# Reading the interface between a minibinder and the ROC7 START domain

The target is the START domain of the homeobox-leucine zipper protein ROC7 from rice (Oryza sativa subsp. indica): ADFDKPLVIELAVAAMEELVRMAQLGEPLWAPALGGEALGEEEYARTFPRGLGPKSPELRSEASRETAVVIMNHVSLVEMLMDVGQWTALFSSIVSRAATLEVLSTGVAGNHNGALQLMSAEFQMPSPLVPTRETQFLRYCKQHPDGTWAVVDVSLDGLRAGAGGGCQPAAARGHRRRPSGCLIQEMPNGYSKVTWVEHVEADDQMVHNLYKPVVNSGMAFGARRWVATLERQCERLAS

The starting design is a helical minibinder of 69 residues: GKKEERERLMKRYHEAIERLEKGDPEVVDELREIIKRYKGLLESDEDIEMFDIMQMLLKHYKKEADAMN

The two are predicted to dock like this:
């Protein structure tokens, strides 16, 4: 896609700042709920007044956060997330297909700090009663001063809104990806502490009625599923 | 084998969960038995995920059925 690179970089930086805060803030932004944590929508709006813009009235907000320690060092994990082939293989139960469409920056020499790439992917469920989700997003990787690594995904719909007429691309595709991804912290034993945030706006009209609770609870496309999959795959790779 | 049994259990599950969604609580014991048998047949990540979904949906629709009564 032919995007203005300065605007793309500005979006990536803003998405990273939002992801980090979403991963680290507690109540009242995140409150206890059945099955984990629930995002406070009013508090989200107060905390991020300049996010990707207002929620489409036709889409539902899906937000979730999950934390786990996985049996993989942080360098390997970052590499797997930033390489589309490794990412797709690691998360093959969720990612049915993916591609890197354009590499805007490979990062600093020798690692992925500052790496930025445009990607496409299709996310799936094991049941055909839940439609797949096709998405195009910017993936940005940064190492923060305290040593924490983060990888953030964000859809490009906000960039086109000013040029092409608002939020129509999100409404046309039935979803928009707000800053989502994970923070990765090295543990003393060499394992990684991963805090994963999924934040999407999505249309559930084509989801079979019996399965709407799965989608609406965040079980289908939420952070818990990503972390659970990562945990299982890390255990398999270590054995 | 196990795949055929999982598919058969899934069909029974969907029939029973629809009855519970419509407010028929008599199927709860059958749903629990189906989930228990399905747990013994897990092979893939997809099977594990379907098992988790079956448990969540039973909990969800049982709560709704109880609220209607």
């Amino acid at each position: 896609a032919d995007f203005d690179k300065p605007l793309v970089i500005e979006l990536a930086v803003a998405a990273m700042e939002e992801l980090v805060r979403m991963a680290q803030l507690g109540e009242p932004l995140w409150a206890p709920a059945l099955g984990g944590e629930a995002l406070g929508e009013e508090e989200y709006a107060r905390t991020f007044p300049r996010g990707l813009g207002p929620k489409s009235p036709e889409l539902r907000s899906e937000a979730s956060r999950e934390t786990a320690v996985v049996i993989m060092n942080h360098v390997s994990l970052v590499e797997m997330l930033m390489d589309v082939g490794q990412w797709t293989a690691l998360f093959s139960s969720i990612v049915s297909r993916a591609a890197t469409l354009e590499v805007l920056s490979t990062g600093v020499a020798g690692n992925h700090n500052g790496a930025l790439q445009l990607m496409s992917a299709e996310f799936q469920m094991p049941s055909p009663l839940v439609p797949t989700r096709e998405t195009q997003f910017l993936r940005y990787c940064k190492q923060h001063p305290d040593g924490t690594w983060a990888v953030v995904d964000v859809s490009l719909d906000g960039l086109r809104a000013g040029a092409g007429g608002g939020c129509q691309p999100a409404a046309a595709r039935g979803h928009r990806r707000r800053p989502s991804g994970c923070l990765i912290q090295e543990m003393p034993n060499g394992y990684s502490k991963v805090t994963w945030v999924e934040h999407v706006e999505a249309d559930d009209q084509m989801v079979h009625n019996l399965y709407k609770p799965v989608v609406n609870s965040g079980m289908a496309f939420g952070a818990r599923r990503w972390v659970a999959t990562l945990e299982r795959q890390c255990e398999r790779l270590a054995s | 084998g196990k795949k055929e049994e999982r598919e058969r259990l899934m069909k029974r599950y969907h029939e029973a969960i629809e009855r519970l969604e419509k407010g028929d609580p008599e199927v709860v014991d059958e749903l629990r038995e189906i989930i228990k048998r399905y747990k013994g047949l897990l092979e893939s990540d997809e099977d594990i995920e379907m098992f988790d979904i079956m448990q969540m949906l039973l909990k969800h629709y049982k709560k709704e059925a109880d609220a209607m009564n």

The site has two kinds of surface. Target Leu210, Tyr211, Pro213, Val214 and Met219 form a largely hydrophobic patch, covered by binder helix 1 and the later turns of helix 3. Target Arg225, Arg232 and Arg236 form a charged cluster facing binder Asp45 and Glu49, with the target's Pro126 loop nearby.

All structures and effects on binding described here are computed, not measured. Each mutant is made from, and compared with, the best design so far, called the baseline.

## Helix 3 and the two surfaces

With phenylalanine in place of binder Leu58, predicted affinity rises. Neither side chain holds a steady contact with the target, so the effect is presumably indirect. Binder Glu49 gains a hydrogen bond to target Thr229 while some packing along helix 3 is lost, which leaves the rise without a clear explanation. Phe58 joins the baseline.

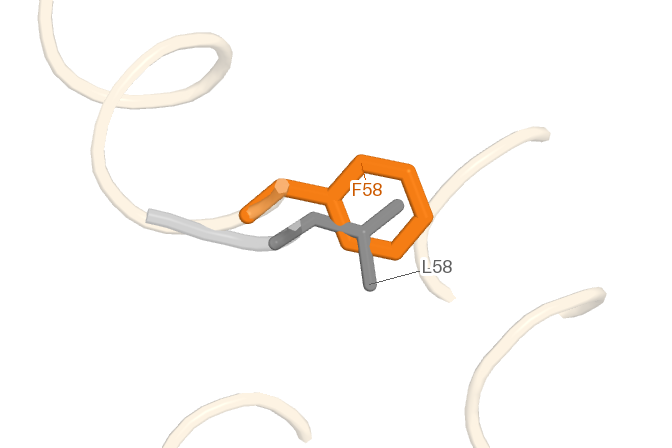
Phenylalanine (orange) in place of binder Leu58 (gray), with no target residue (blue in other close-ups) near enough to draw. Throughout, dashed lines are the polar contacts of just the one model drawn; only those that persist from model to model count as bonds in the text.

Glutamine in place of binder Leu57 leaves predicted affinity about the same. It packs against target Tyr211 and Val214 as leucine does, and its amide adds a hydrogen bond to the target's Leu210 backbone. That bond may only repay the cost of taking a polar group out of water. The baseline keeps leucine.

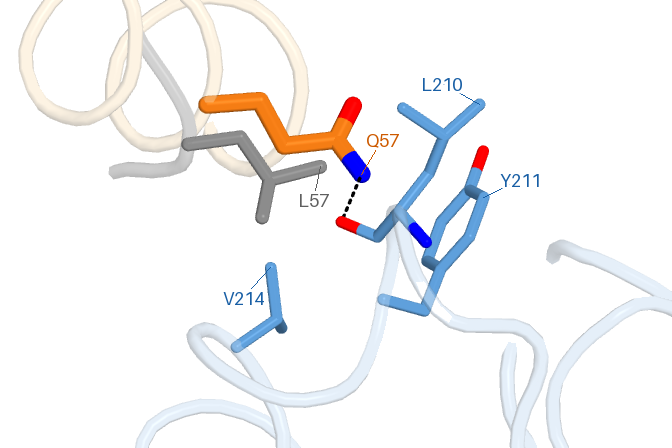
Glutamine in place of binder Leu57, beside target Leu210, Tyr211 and Val214.

With tryptophan in place of binder Asp45, predicted affinity falls. Aspartate forms salt bridges with target Arg232 and Arg236, whereas the uncharged ring rests against target Ala228 and Arg232. Packing seems a poor substitute for charge pairing here, and Asp45 stays.

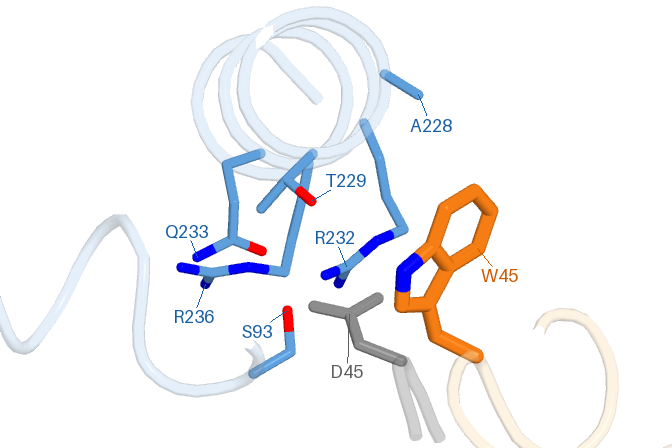
Tryptophan in place of binder Asp45, near target Ala228, Arg232 and Arg236.

The next mutant puts tryptophan in place of binder Glu49 and glutamine in place of Tyr61. Predicted affinity falls steeply, and both are discarded. In the baseline, Glu49 pairs with target Arg225 and Arg232, while Tyr61 hydrogen-bonds to the target backbone at Asn209 and Leu210. The mutant cannot be placed reliably on the target, so its contacts are unknown and neither change can be singled out.

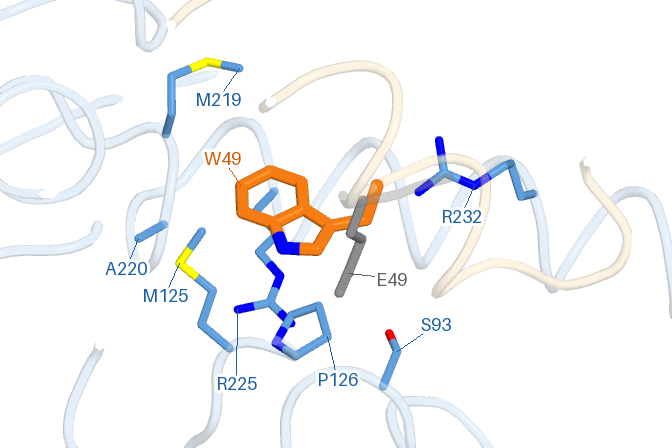
Tryptophan in place of binder Glu49, with target Ser93, Pro126, Arg225 and Arg232.

## Around target Leu210 and Val214

Here the binder takes leucine in place of Ile17, asparagine in place of Glu21, lysine in place of Glu46 and glutamine in place of Leu57. Predicted affinity rises, and all four enter the baseline. Leu17 still lies against target Leu210, Asn21 only grazes it, and Gln57 bonds to its backbone. Lys46 meets target Pro126, whereas the glutamate met target Ser93. Since Gln57 alone makes little difference, the gain probably involves the other changes.

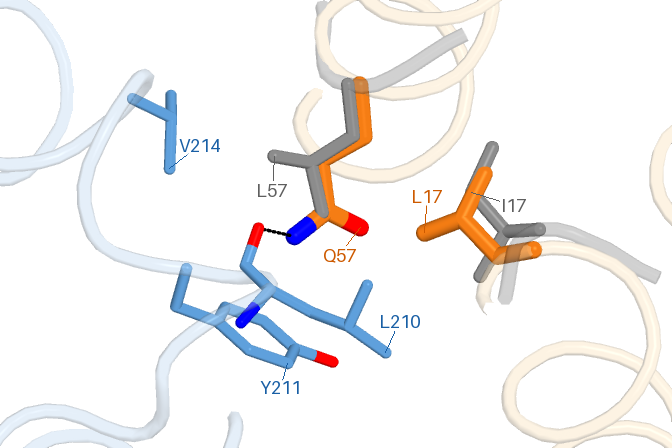
Glutamine in place of binder Leu57 and leucine in place of Ile17, by target Leu210, Tyr211 and Val214.

Phenylalanine in place of binder Met56 hardly moves predicted affinity. The ring keeps methionine's contacts with target Val214 and Met219 and also reaches target Leu34, Pro213 and Ser217. Losses elsewhere, including binder Glu49's bond to target Thr229, may offset the wider coverage. The baseline is unchanged.

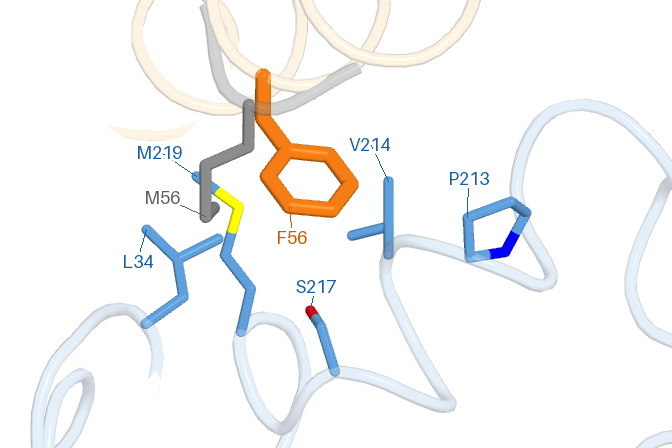
Phenylalanine in place of binder Met56, among target Leu34, Pro213, Val214, Ser217 and Met219.

With isoleucine in place of binder Gln57, predicted affinity holds level, so glutamine stays. Isoleucine's side chain cannot bond to the target's Leu210 backbone, but it touches target Val214 as well as Tyr211, apparently an even trade.

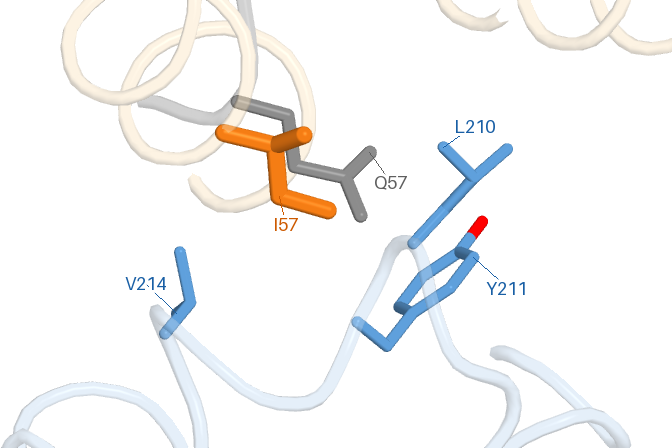
Isoleucine in place of binder Gln57, beside target Leu210, Tyr211 and Val214.

## The Pro126 loop and the middle of helix 3

This mutant has isoleucine in place of binder His14, tryptophan in place of Glu49, phenylalanine in place of Met50 and isoleucine in place of Gln57. Predicted affinity falls sharply, and none is kept. The changes remove His14's hydrogen bond to target Tyr211 and Glu49's salt bridges, and add bulk where Met50 meets target Pro126. No dependable bound arrangement emerges to show new contacts. Trp49 appears in both steep falls, which makes it a suspect without isolating it.

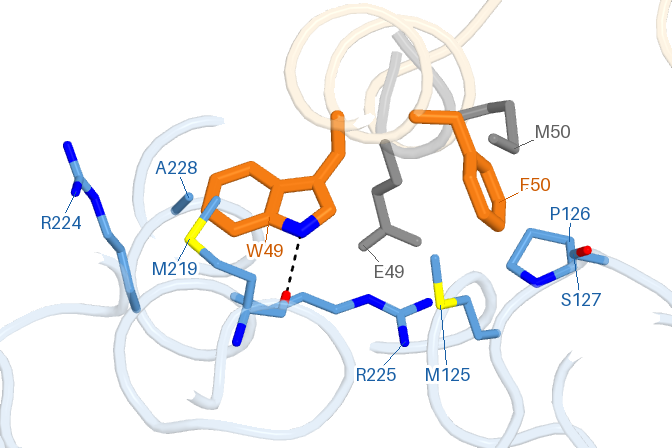
Tryptophan in place of binder Glu49 and phenylalanine in place of Met50, near target Met125, Pro126 and Arg225.

Next come alanine in place of binder Glu18, leucine in place of Ile53, threonine in place of Met56 and leucine in place of His60. Predicted affinity is essentially unchanged, and the baseline stands. Leu53 adds target Val214 and Ala220, and Leu60 exchanges target Pro213 for target Leu34 and Val214. Binder Leu17 and Tyr61 stop packing against target Leu210, so gains and losses may cancel.

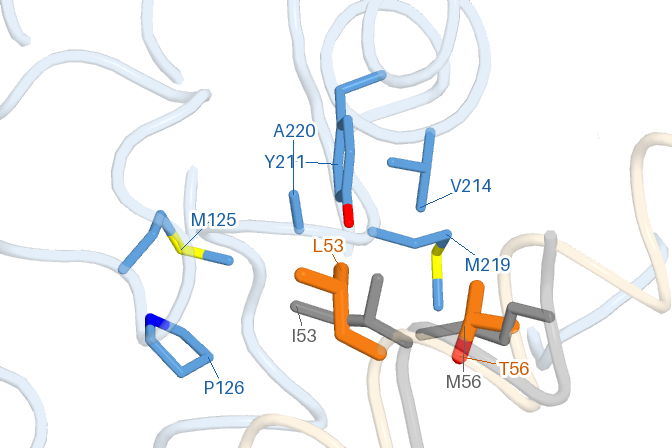
Leucine in place of binder Ile53 and threonine in place of Met56, with target Pro126, Tyr211, Val214 and Met219.

Isoleucine in place of binder Glu49 gives about the same predicted affinity and is not adopted. The salt bridges to target Arg225 and Arg232 vanish, as do the hydrogen bonds to target Ser93 and Thr229, leaving only contact with target Pro126. A new salt bridge from binder Asp52 to target Arg224 may compensate. Even a well-connected residue can be replaceable.

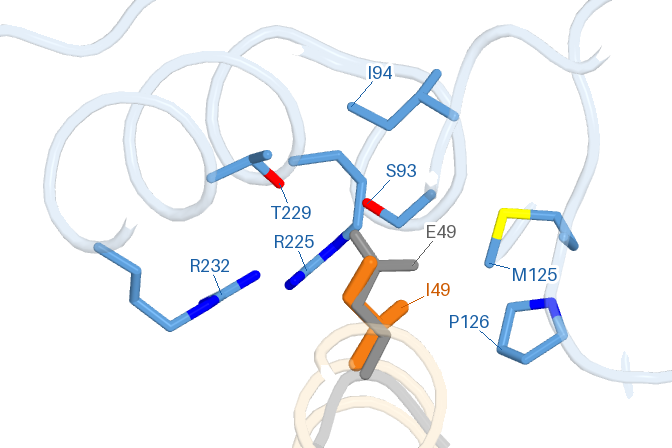
Isoleucine in place of binder Glu49, among target Ser93, Pro126, Arg225, Thr229 and Arg232.

## The end of helix 3 and target Pro213

With glutamine in place of binder Glu5 and phenylalanine in place of Met56, predicted affinity stays level, and neither is retained. Position 5 has no lasting target contact in either form. Phe56 again spreads across the hydrophobic patch, while binder Glu49 loses its hydrogen bonds to target Ser93 and Thr229.

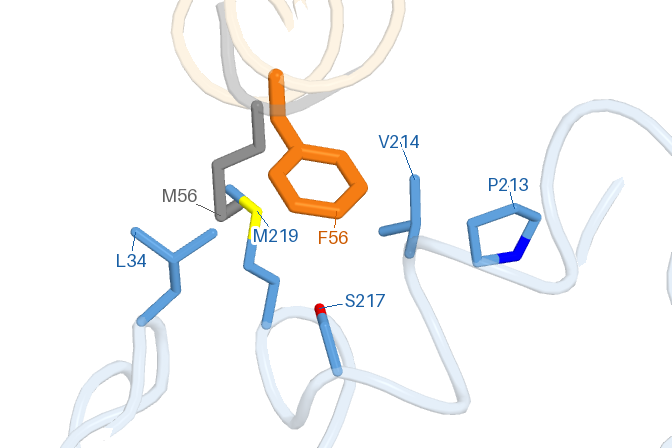
Phenylalanine in place of binder Met56, facing target Leu34, Pro213, Val214 and Met219.

Isoleucine goes in place of both binder His60 and Tyr61, and predicted affinity falls. Ile60 keeps target Pro213 and adds target Val214 and Met219. Ile61 also touches Pro213 but gives up tyrosine's packing and backbone hydrogen bond at target Leu210. That loss is a plausible cause, though the changes are not tested apart. Both are dropped.

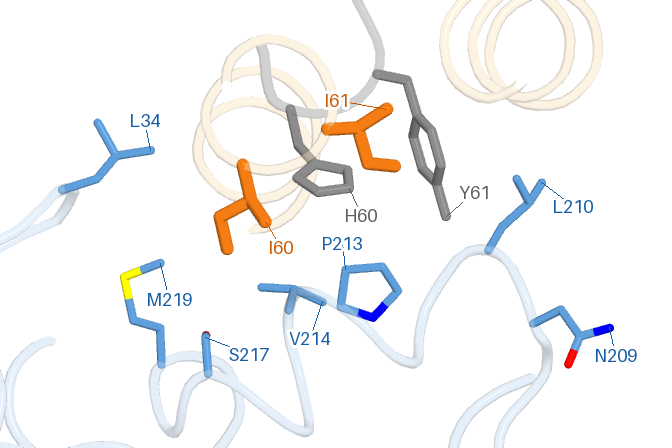
Isoleucines in place of binder His60 and Tyr61, near target Leu210, Pro213, Val214 and Met219.

Leucine in place of binder Gln57, a return to the starting residue, makes no real difference to predicted affinity. Contact with target Val214 again replaces the bond to the target's Leu210 backbone, suggesting that either chemistry serves. Gln57 remains.

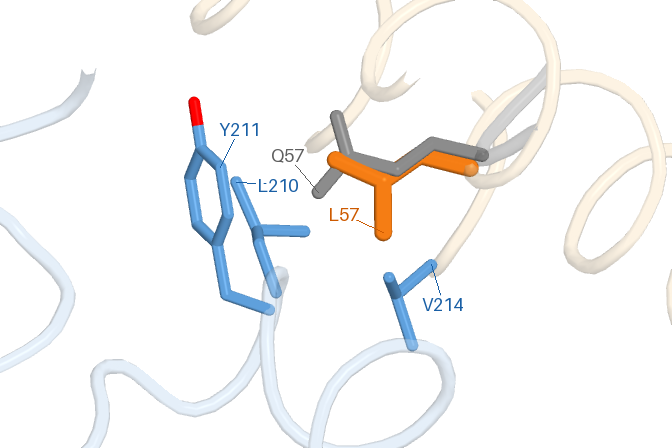
Leucine in place of binder Gln57, beside target Leu210, Tyr211 and Val214.

Serine in place of binder Glu26, together with phenylalanine in place of Met56, leaves predicted affinity much as it is. Position 26, on helix 2, makes no steady target contact. Phe56 gains target Pro213 and Ser217, but binder Tyr61 loses its contact with that proline. Neither change carries forward.

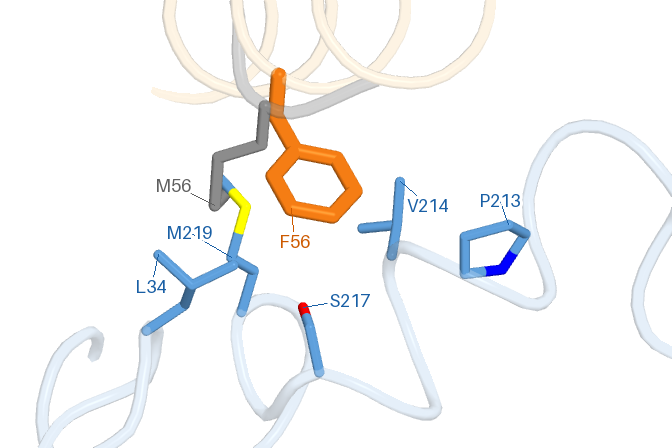
Phenylalanine in place of binder Met56, with target Pro213, Val214, Ser217 and Met219.

## Helix 1 and its partners on helix 3

The binder now takes valine in place of Glu18, glutamate in place of Ile48, glutamine in place of Glu49 and methionine in place of Tyr61. Predicted affinity falls, and the set is rejected. Val18 packs against target Leu210, and Glu48 touches target Arg232 without forming a salt bridge. Gln49 hydrogen-bonds to target Ser93, Arg225 and Thr229 but has no charge. Because isoleucine is tolerated at 49, likelier causes are Met61's missing backbone bond and the loss of binder Asp45's salt bridge to target Arg236.

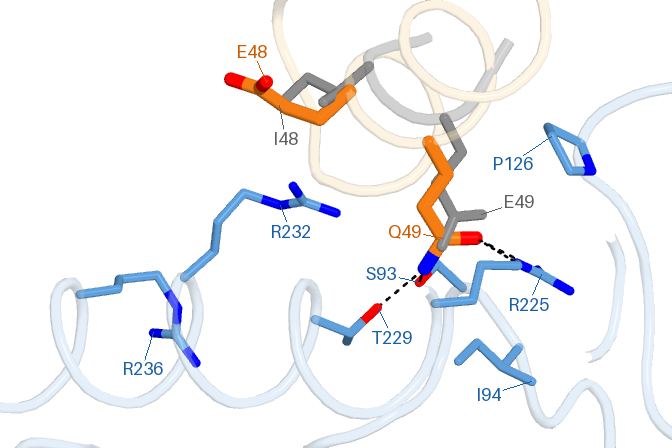
Glutamine in place of binder Glu49 and glutamate in place of Ile48, near target Ser93, Arg225, Arg232 and Arg236.

With leucine in place of binder His14 and tryptophan in place of Lys46, predicted affinity falls. Trp46 lies along target Gln124, Met125 and Pro126 and bonds to the proline's backbone. Leu14, however, only brushes target Leu129 and Tyr211, where histidine packs against both and hydrogen-bonds to the tyrosine. That loss may outweigh the added loop contacts, and neither change is kept.

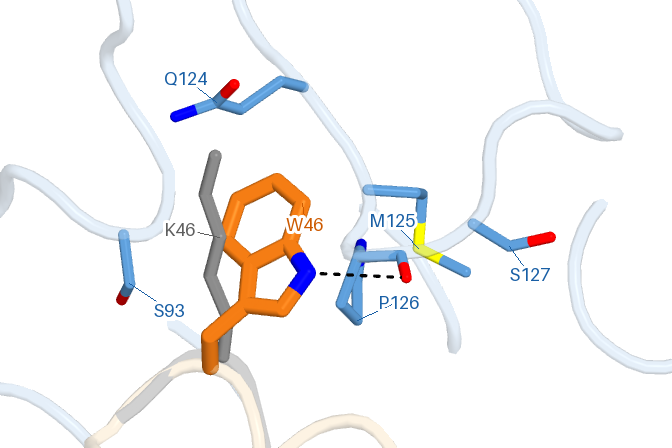
Tryptophan in place of binder Lys46, along target Gln124, Met125 and Pro126.

With valine in place of binder Met10 and phenylalanine in place of Met56, predicted affinity rises slightly, and both join the baseline. Met10's faint contact with target Tyr211 disappears, and Phe56 covers target Pro213, Val214, Ser217 and Met219. Phe56 is neutral in its other mutants, so Val10 or the pairing may matter, though the contacts do not show how.

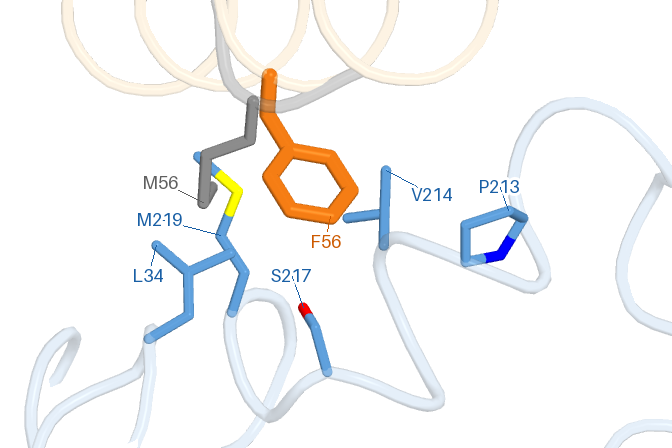
Phenylalanine in place of binder Met56, against target Pro213, Val214, Ser217 and Met219.

## The whole interface

The best design carries Val10, Leu17, Asn21, Lys46, Phe56, Gln57 and Phe58, and its predicted affinity is far above that of the start: GKKEERERLVKRYHEALERLNKGDPEVVDELREIIKRYKGLLESDKDIEMFDIMQFQFKHYKKEADAMN

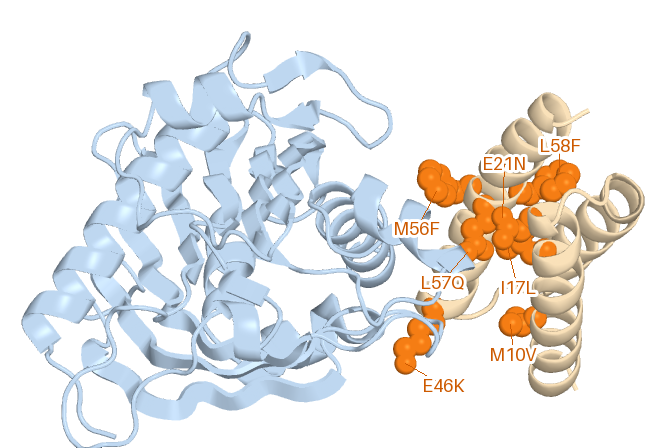
The final complex, with the target pale blue, the binder pale orange and side chains that differ from the start as orange spheres.

The predictions favor a binder that engages both surfaces. At the arginine cluster, they favor an acidic side chain at binder position 45, paired with target Arg232 and Arg236. At the hydrophobic patch, they favor rings that both pack and hydrogen-bond: binder His14 on target Tyr211 and binder Tyr61 on target Leu210, although this evidence comes from combined changes.

Nonpolar side chains at binder positions 17, 53 and 56 fill out the modelled contact with the patch, and phenylalanine is preferred to leucine at 58 without any steady target contact. Position 57 accepts glutamine, leucine or isoleucine, and 49 accepts glutamate or isoleucine. The predictions argue against tryptophan at 45 and, less certainly, at 49, and against exchanging His14 or Tyr61 for side chains that can only pack.